Side-chain changes in a minibinder against a tropinone reductase homolog

The target is tropinone reductase homolog At5g06060-like from Pentapetalae, possibly a single domain of it: MAEAAAGGSRRAGRWSLKGATALVTGGTRGIGRAIVEELAEFGAAVHTCSRNESELGASLKEWEAKGFAVTGSVCDLSSREQRQDLIAKVSSVFNGKLNILINNAGTNVRKPTVEYSEEDYSKIMATNLESAYHLCQIAYPLLKASGSGSIVFISSVAGLLSLGTGSIYAATKGDPRKVL

The starting minibinder has 65 residues: SSWPKMRLEVRDDEEGYIVEAIVYYQEGDKEVPFPNQEIFRDDKGRVVAALVRFDGLWIIFPFLQ

A model of the two together, with the target as the first chain:
């Protein structure tokens, strides 16, 4: 769990995202969920998505009860049309401006040691990169409009992941090198 | 389109940790490394992030390892 830095000013400005808008793909479970909750806890408005309507609905209710500013769309990110609908929704919710895009769904930058065939691994990588590439392309105008856009590509290295708060906060700074 | 196709290439050490990374973009028919990319490492030489600046945006590849 992130240090209690939500709300910005009460944390002496160390960990505040108040006024920031974020899209986190695949945010209802795993690392994506941890990122949604951390960003929202620090004051960001977050939009997320899932293919699972029931899981998304349950997650949104839980986050609302915690006072988190989170909205969501049901979205199959393998569908070009649904990615376009997602970004249209993000534009509507965030008034045409997006600060942070977290590409979490299915980004794996190396072949795991577990039993993927060459063919299966290539198909997984191609699908994940196409979805992330197209999403960046259609979100690009929103990121530019914010004046401070950052894009993060989350990857799984070994199947077990720990969330490092420094990397996420790097995405929210005007110069992420100051945090990295 | 104006958004470049990108690929992240990595190299592991003998323990399976990533110790090198290069971000490429597609330029015509060839892949070209992003200019001025920065690779951040921890005390053991393991990559913790790759950072690219593109058209006023920051692009970050964190390595959660």
């Amino acid at each position: 769990m992130a240090e209690a830095a939500a709300g910005g000013s009460r944390r002496a400005g160390r960990w505040s995202l108040k006024g920031a808008t974020a899209l986190v793909t695949g945010g209802t479970r795993g690392i994506g969920r941890a990122i949604v909750e951390e960003l929202a806890e620090f004051g960001a408005a977050v939009h997320t998505c899932s293919r699972n309507e029931s899981e998304l609905g349950a997650s949104l209710k839980e986050w609302e009860a915690k006072g988190f500013a989170v909205t969501g769309s049901v979205c199959d990110l393998s569908s070009r049309e649904q990615r376009q609908d997602l970004i249209a929704k993000v534009s509507s919710v965030f008034n045409g401006k997006l600060n942070i895009l977290i590409n979490n769904a299915g980004t794996n930058v190396r072949k795991p040691t577990v039993e993927y065939s060459e063919e299966d691994y290539s198909k997984i990588m191609a699908t994940n990169l196409e979805s992330a590439y197209h999403l960046c392309q259609i979100a690009y105008p929103l990121l530019k409009a914010s004046g401070s856009g950052s894009i993060v590509f989350i990857s799984s290295v070994a199947g077990l992941l720990s969330l490092g708060t420094g990397s996420i906060y790097a995405a929210t700074k005007g110069d992420p090198r100051k945090v990295l | 389109s104006s958004w470049p196709k990108m690929r992240l290439e990595v190299r592991d050490d003998e323990e399976g940790y990533i110790v090198e990374a290069i971000v490429y973009y597609q330029e015509g028919d060839k892949e070209v490394p992003f200019p001025n990319q920065e690779i951040f490492r921890d005390d053991k030489g393991r990559v913790v992030a790759a950072l690219v600046r593109f058209d006023g945006l920051w692009i970050i590849f964190p390595f959660l390892q």

The site combines a target strand, S150 to S156, with a helical face bearing Y133, Y140 and K144. The binder's sixth strand pairs with the target strand, while its loops meet the helix. All structures and outcomes here are computed, and none comes from measurement.

Each step mutates the parent sequence, the best binder so far. Residues numbered above 65 always belong to the target.

Step 1. What does G56T/W58H do? Loop residue G56 grazes target G149, while W58, in the sixth strand, lies against D175, P176 and R177. Prediction: the score is level, and the parent sequence stays. H58 keeps the backbone pairing but loses that packing, and binder E38 loses its salt bridge to R177. The tryptophan ring appears dispensable.

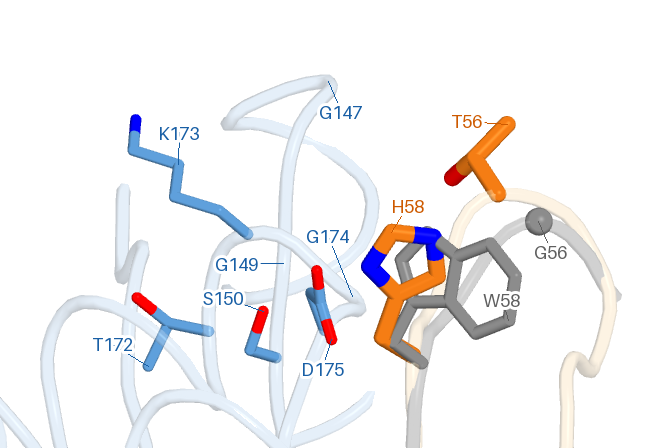
G56T/W58H, with old side chains gray, new ones orange, and target residues including G149, G174 and D175 blue. Here and below, any dashes link polar atoms that lie close in one sampled model; the text counts only contacts that most of the models share.

Step 2. How does K5M/L8F/I59G fare? Loop residue K5 rests on target Y133, first-strand L8 has no steady partner, and sixth-strand I59 meets F153. Prediction: it is far inferior by the score and is dropped. No reliable pose emerges. Glycine may weaken the pairing strand, but the mutations cannot be judged separately.

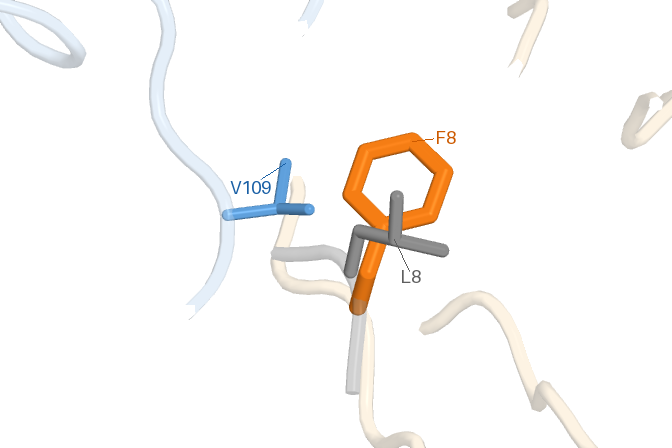
L8F near target V109, with the variant laid onto the earlier pose.

Step 3. What about W58R/I60L in the sixth strand? W58 covers target D175 to R177, and I60 touches V152, A171 and P176. Prediction: superior by the score, this becomes the parent sequence. The pose shifts, and both positions keep their backbone bonds while leaving P176. Binder D55 gains packing against K144, and I59 against I151, so the gain may reflect better seating.

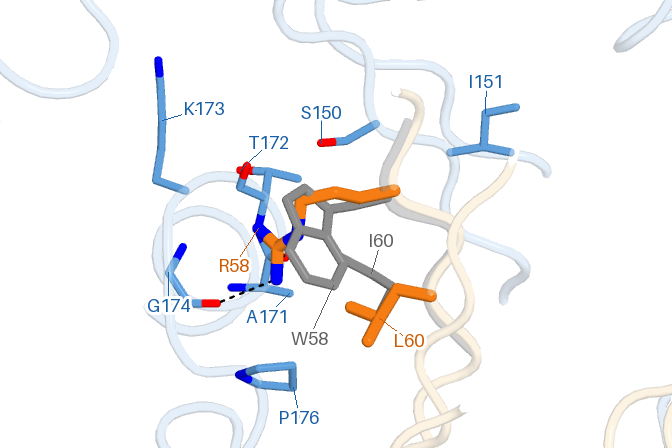
W58R/I60L with target S150, I151, A171 and P176.

Step 4. Does M6L matter, given that first-strand M6 contacts target Y133 and F153? Prediction: the score is about the same, so M6 stays. Leucine loses Y133 and only brushes F153, which suggests that these methionine contacts contribute little.

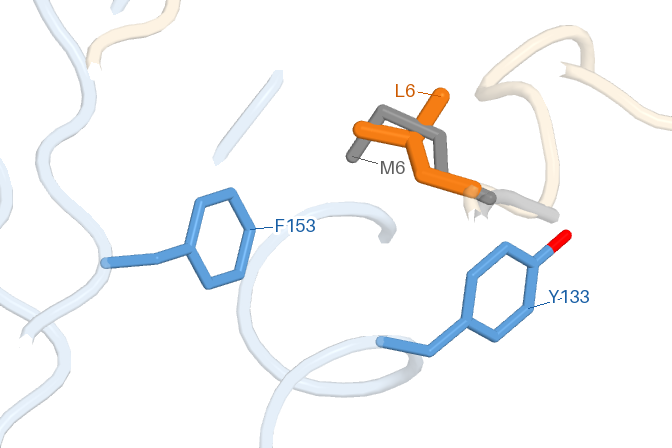
M6L beside target Y133 and F153.

Step 5. What follows from L64A, late in the sixth strand, where leucine leans on target S162 and L163? Prediction: it roughly ties with the parent sequence, which stands. Alanine merely grazes V157 in a shifted pose, so the lost packing seems unimportant in this background.

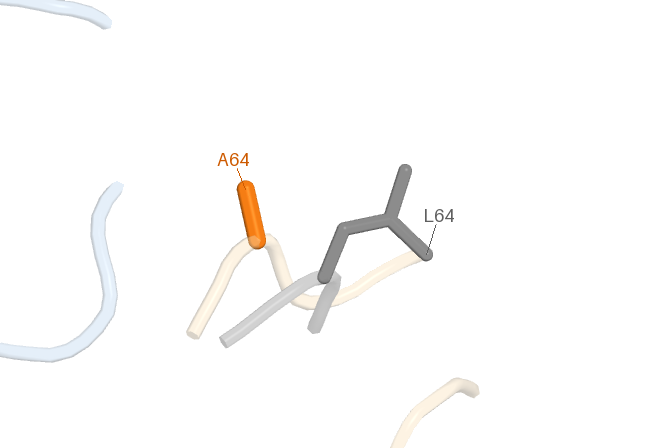
L64A, with the old binder laid onto the new pose.

Step 6. And S1M, at the amino terminus, where serine skims target Y140? Prediction: the variant is superior by the score and is carried forward. The pose shifts, yet methionine also only skims Y140. The contacts do not explain the gain.

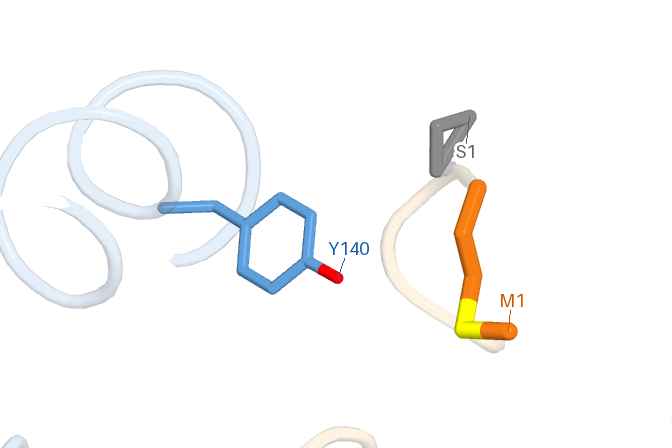
S1M near target Y140, with the old binder laid onto the new pose.

Step 7. What comes of D55A/L60Q? Loop residue D55 hydrogen-bonds to target Y140 and forms a salt bridge with K144, while strand residue L60 sits against V152. Prediction: by the score, the pair is far inferior and is discarded. Alanine loses K144, and glutamine trades V152 for hydrogen bonds to S150 and the A171 backbone. Either the missing charge pair or a polar amide in a greasy spot could be responsible.

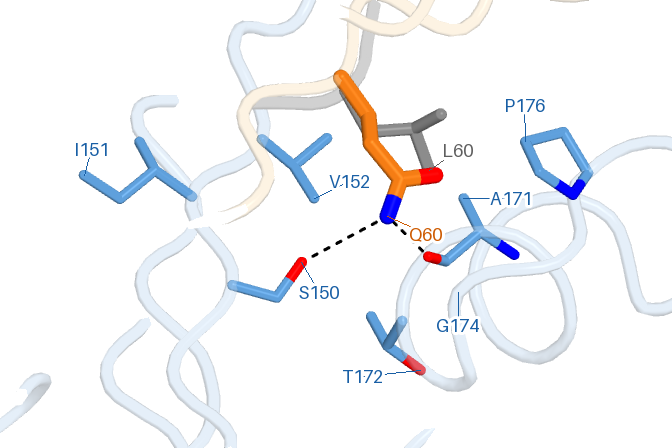
L60Q among target S150, V152 and A171, with the old binder laid onto the new pose.

Step 8. What if L60I restores the starting residue where leucine touches target V152? Prediction: the score is essentially unchanged, and L60 remains. Isoleucine keeps the same packing and backbone bonds. This hints that W58R mattered more in step 3, although the background now differs.

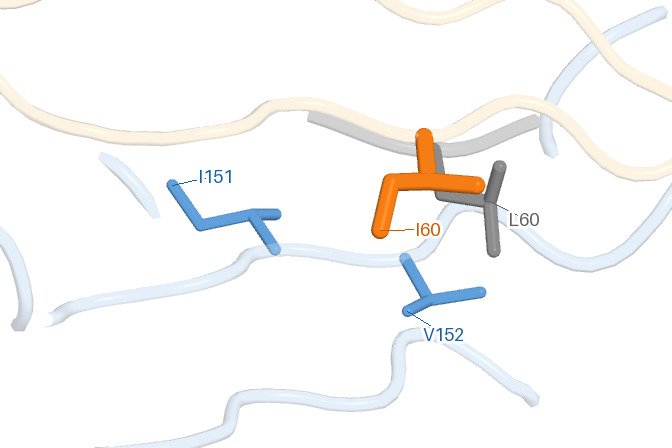
L60I beside target I151 and V152.

Step 9. Where does D12M/I18V/I59Y land? First-strand D12 brushes target I168, loop residue I18 meets V157, and strand residue I59 lies against I151 and F153. Prediction: it is far inferior by the score, so the parent sequence holds. M12 reaches V157 as V18 recedes, Y59 loses F153, and binder F54 leaves Y140. Tyrosine may be too bulky here, though the other mutations could share the blame.

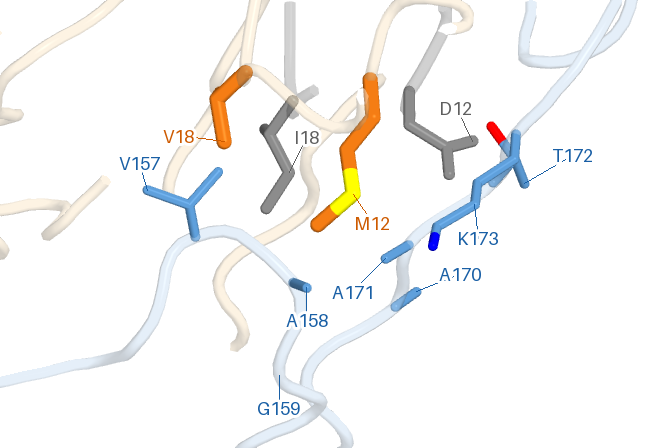
D12M/I18V near target V157, A158 and A171.

Step 10. Suppose we make D55K/R58K, with D55 bridging to target K144 and strand residue R58 now hydrogen-bonding to S150: what then? Prediction: the result is inferior by the score and is not kept. In a different pose, K55 loses K144, while K58 rests on S150 and bonds to the R177 backbone. Repulsion between K55 and K144 is a plausible, unisolated cause.

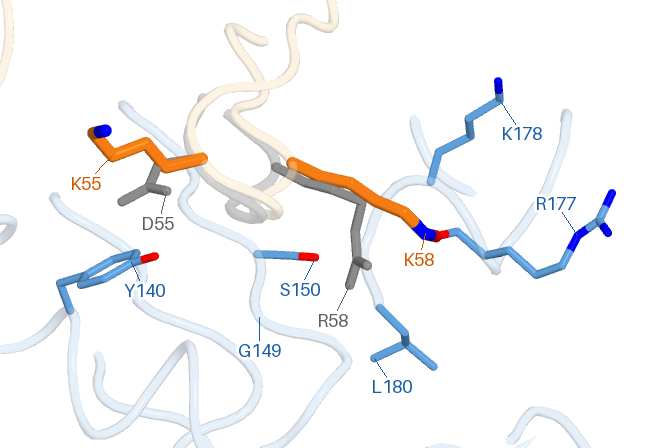
D55K/R58K with target Y140, S150 and R177, the old binder laid onto the new pose.

Step 11. How does D12F do alone, replacing an aspartate that scarcely reaches target I168? Prediction: far inferior by the score, it is set aside. F12 settles against S117, E118 and Y121 as the pose shifts. A large hydrophobic group here may draw the binder toward a competing patch.

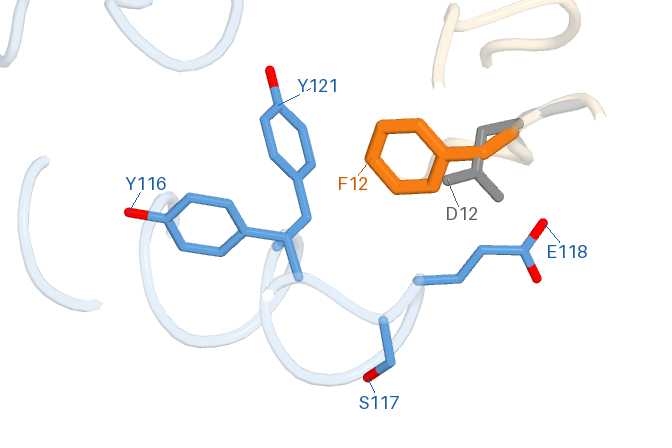
D12F against target S117, E118 and Y121, with the old binder laid onto the new pose.

Step 12. What happens with M1S/W3F/P62L? Terminal M1 skims target Y140, loop residue W3 nestles among Y133, C136, Q137, Y140 and I151, and sixth-strand P62 touches V152. Prediction: the trio is superior by the score and becomes the parent sequence. F3 keeps tryptophan's partners and adds F153. L62 makes backbone bonds to F153 and S155, binder L64 pairs with S155, and both contact I154. Proline lacks a backbone NH, so replacing it plausibly extends the strand pairing, though no mutation earns the credit alone.

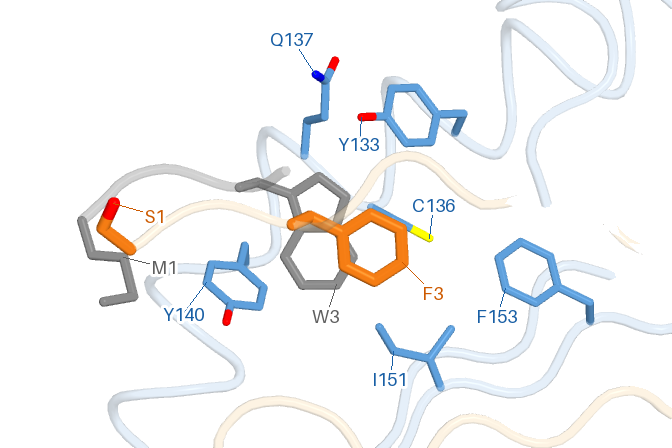
M1S/W3F with target Y133, Y140, I151 and F153.

Step 13. What does I59Y/F61L do to two sixth-strand residues that both press on target F153? Prediction: this variant is far inferior by the score and goes no further. Y59 contacts I151 instead, and L61 hardly reaches F153. As in step 9, poorer coverage of that ring is a likely cost.

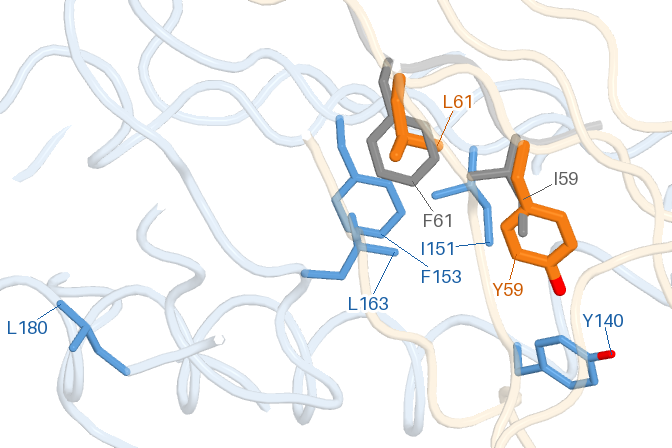
I59Y/F61L around target I151 and F153.

Step 14. How about D12N, now that this first-strand aspartate has no steady target partner? Prediction: the score hardly moves, and D12 is retained. Asparagine finds no partner either. Taken with step 11, this suggests that being small and polar matters more here than being charged.

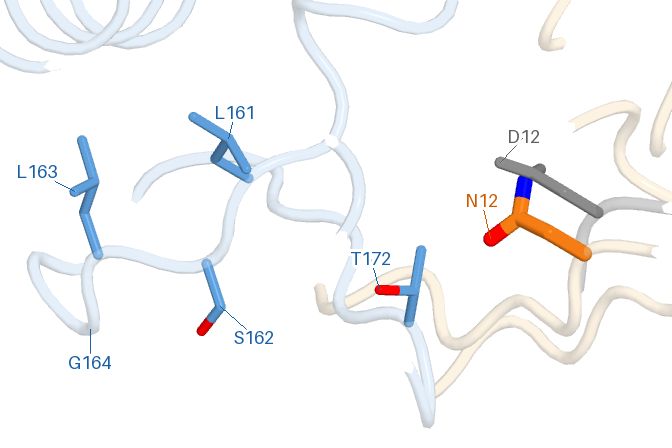
D12N with target L161, S162, L163 and T172.

Step 15. What is the effect of F3M/I18E in the loops? F3 sits between the target helix and strand, while I18 now lacks a lasting contact. Prediction: by the score it is far inferior, leaving the parent sequence in place. M3 retains only Y140, and E18 gains no steady partner. Losing the aromatic ring probably hurts, although the new charge may contribute.

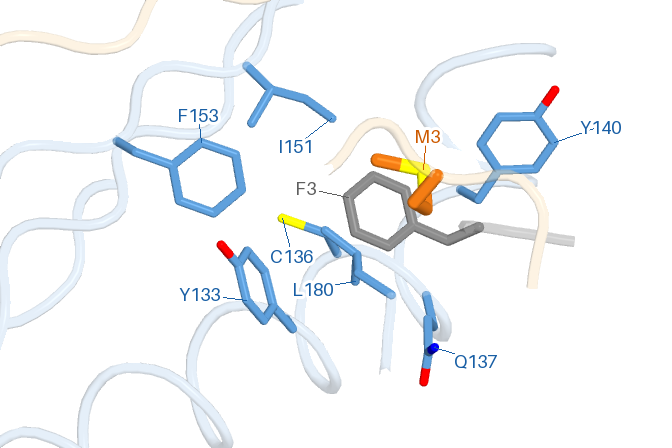
F3M with target Y133, C136, Y140 and F153.

Step 16. How does E31Y/L62M/Q65I compare? Third-strand binder E31 has no steady contact, strand residue L62 meets target I154, and terminal Q65 touches V157. Prediction: it is on a par by the score and is not adopted. M62 preserves the backbone pairing and adds V152, I65 still meets V157, and Y31 stays unengaged. Position 62 appears to tolerate another flexible hydrophobic residue.

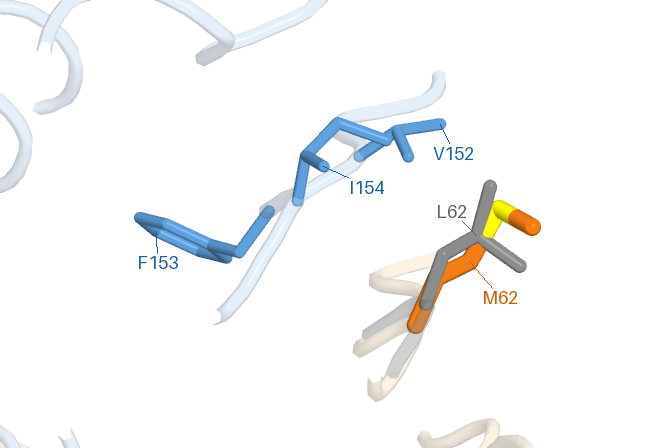
L62M beside target V152, F153 and I154.

The best design comes from step 12, differs from the start by W3F/W58R/I60L/P62L, and is far superior to it by the score: SSFPKMRLEVRDDEEGYIVEAIVYYQEGDKEVPFPNQEIFRDDKGRVVAALVRFDGLRILFLFLQ

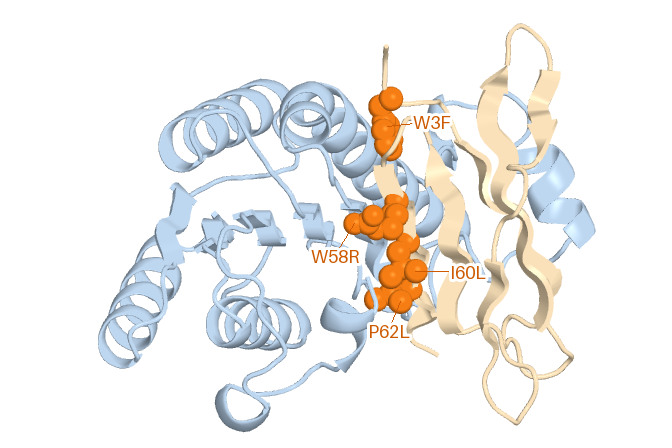
The final complex, with the target pale blue, the binder pale orange, and side chains that differ from the start as orange spheres.

What, then, does this target want? The predictions favor a binder strand whose backbone pairs, through positions 58, 60, 62 and 64, along target G149 to V157. They favor arginine at 58 near S150, leucine or isoleucine at 60 against V152, and leucine or methionine at 62 against I154, with I59 and F61 covering F153. At the target helix, they favor an aromatic residue at binder position 3, hydrophobic F54 and L57 against Y140, and aspartate at 55 opposite K144.

They disfavor phenylalanine at 12, where a small polar residue suffices. On the less certain evidence of combined mutations, they also disfavor proline at 62, glycine or tyrosine at 59, glutamine at 60, and removing the acid at 55 or the rings at 3 and 61.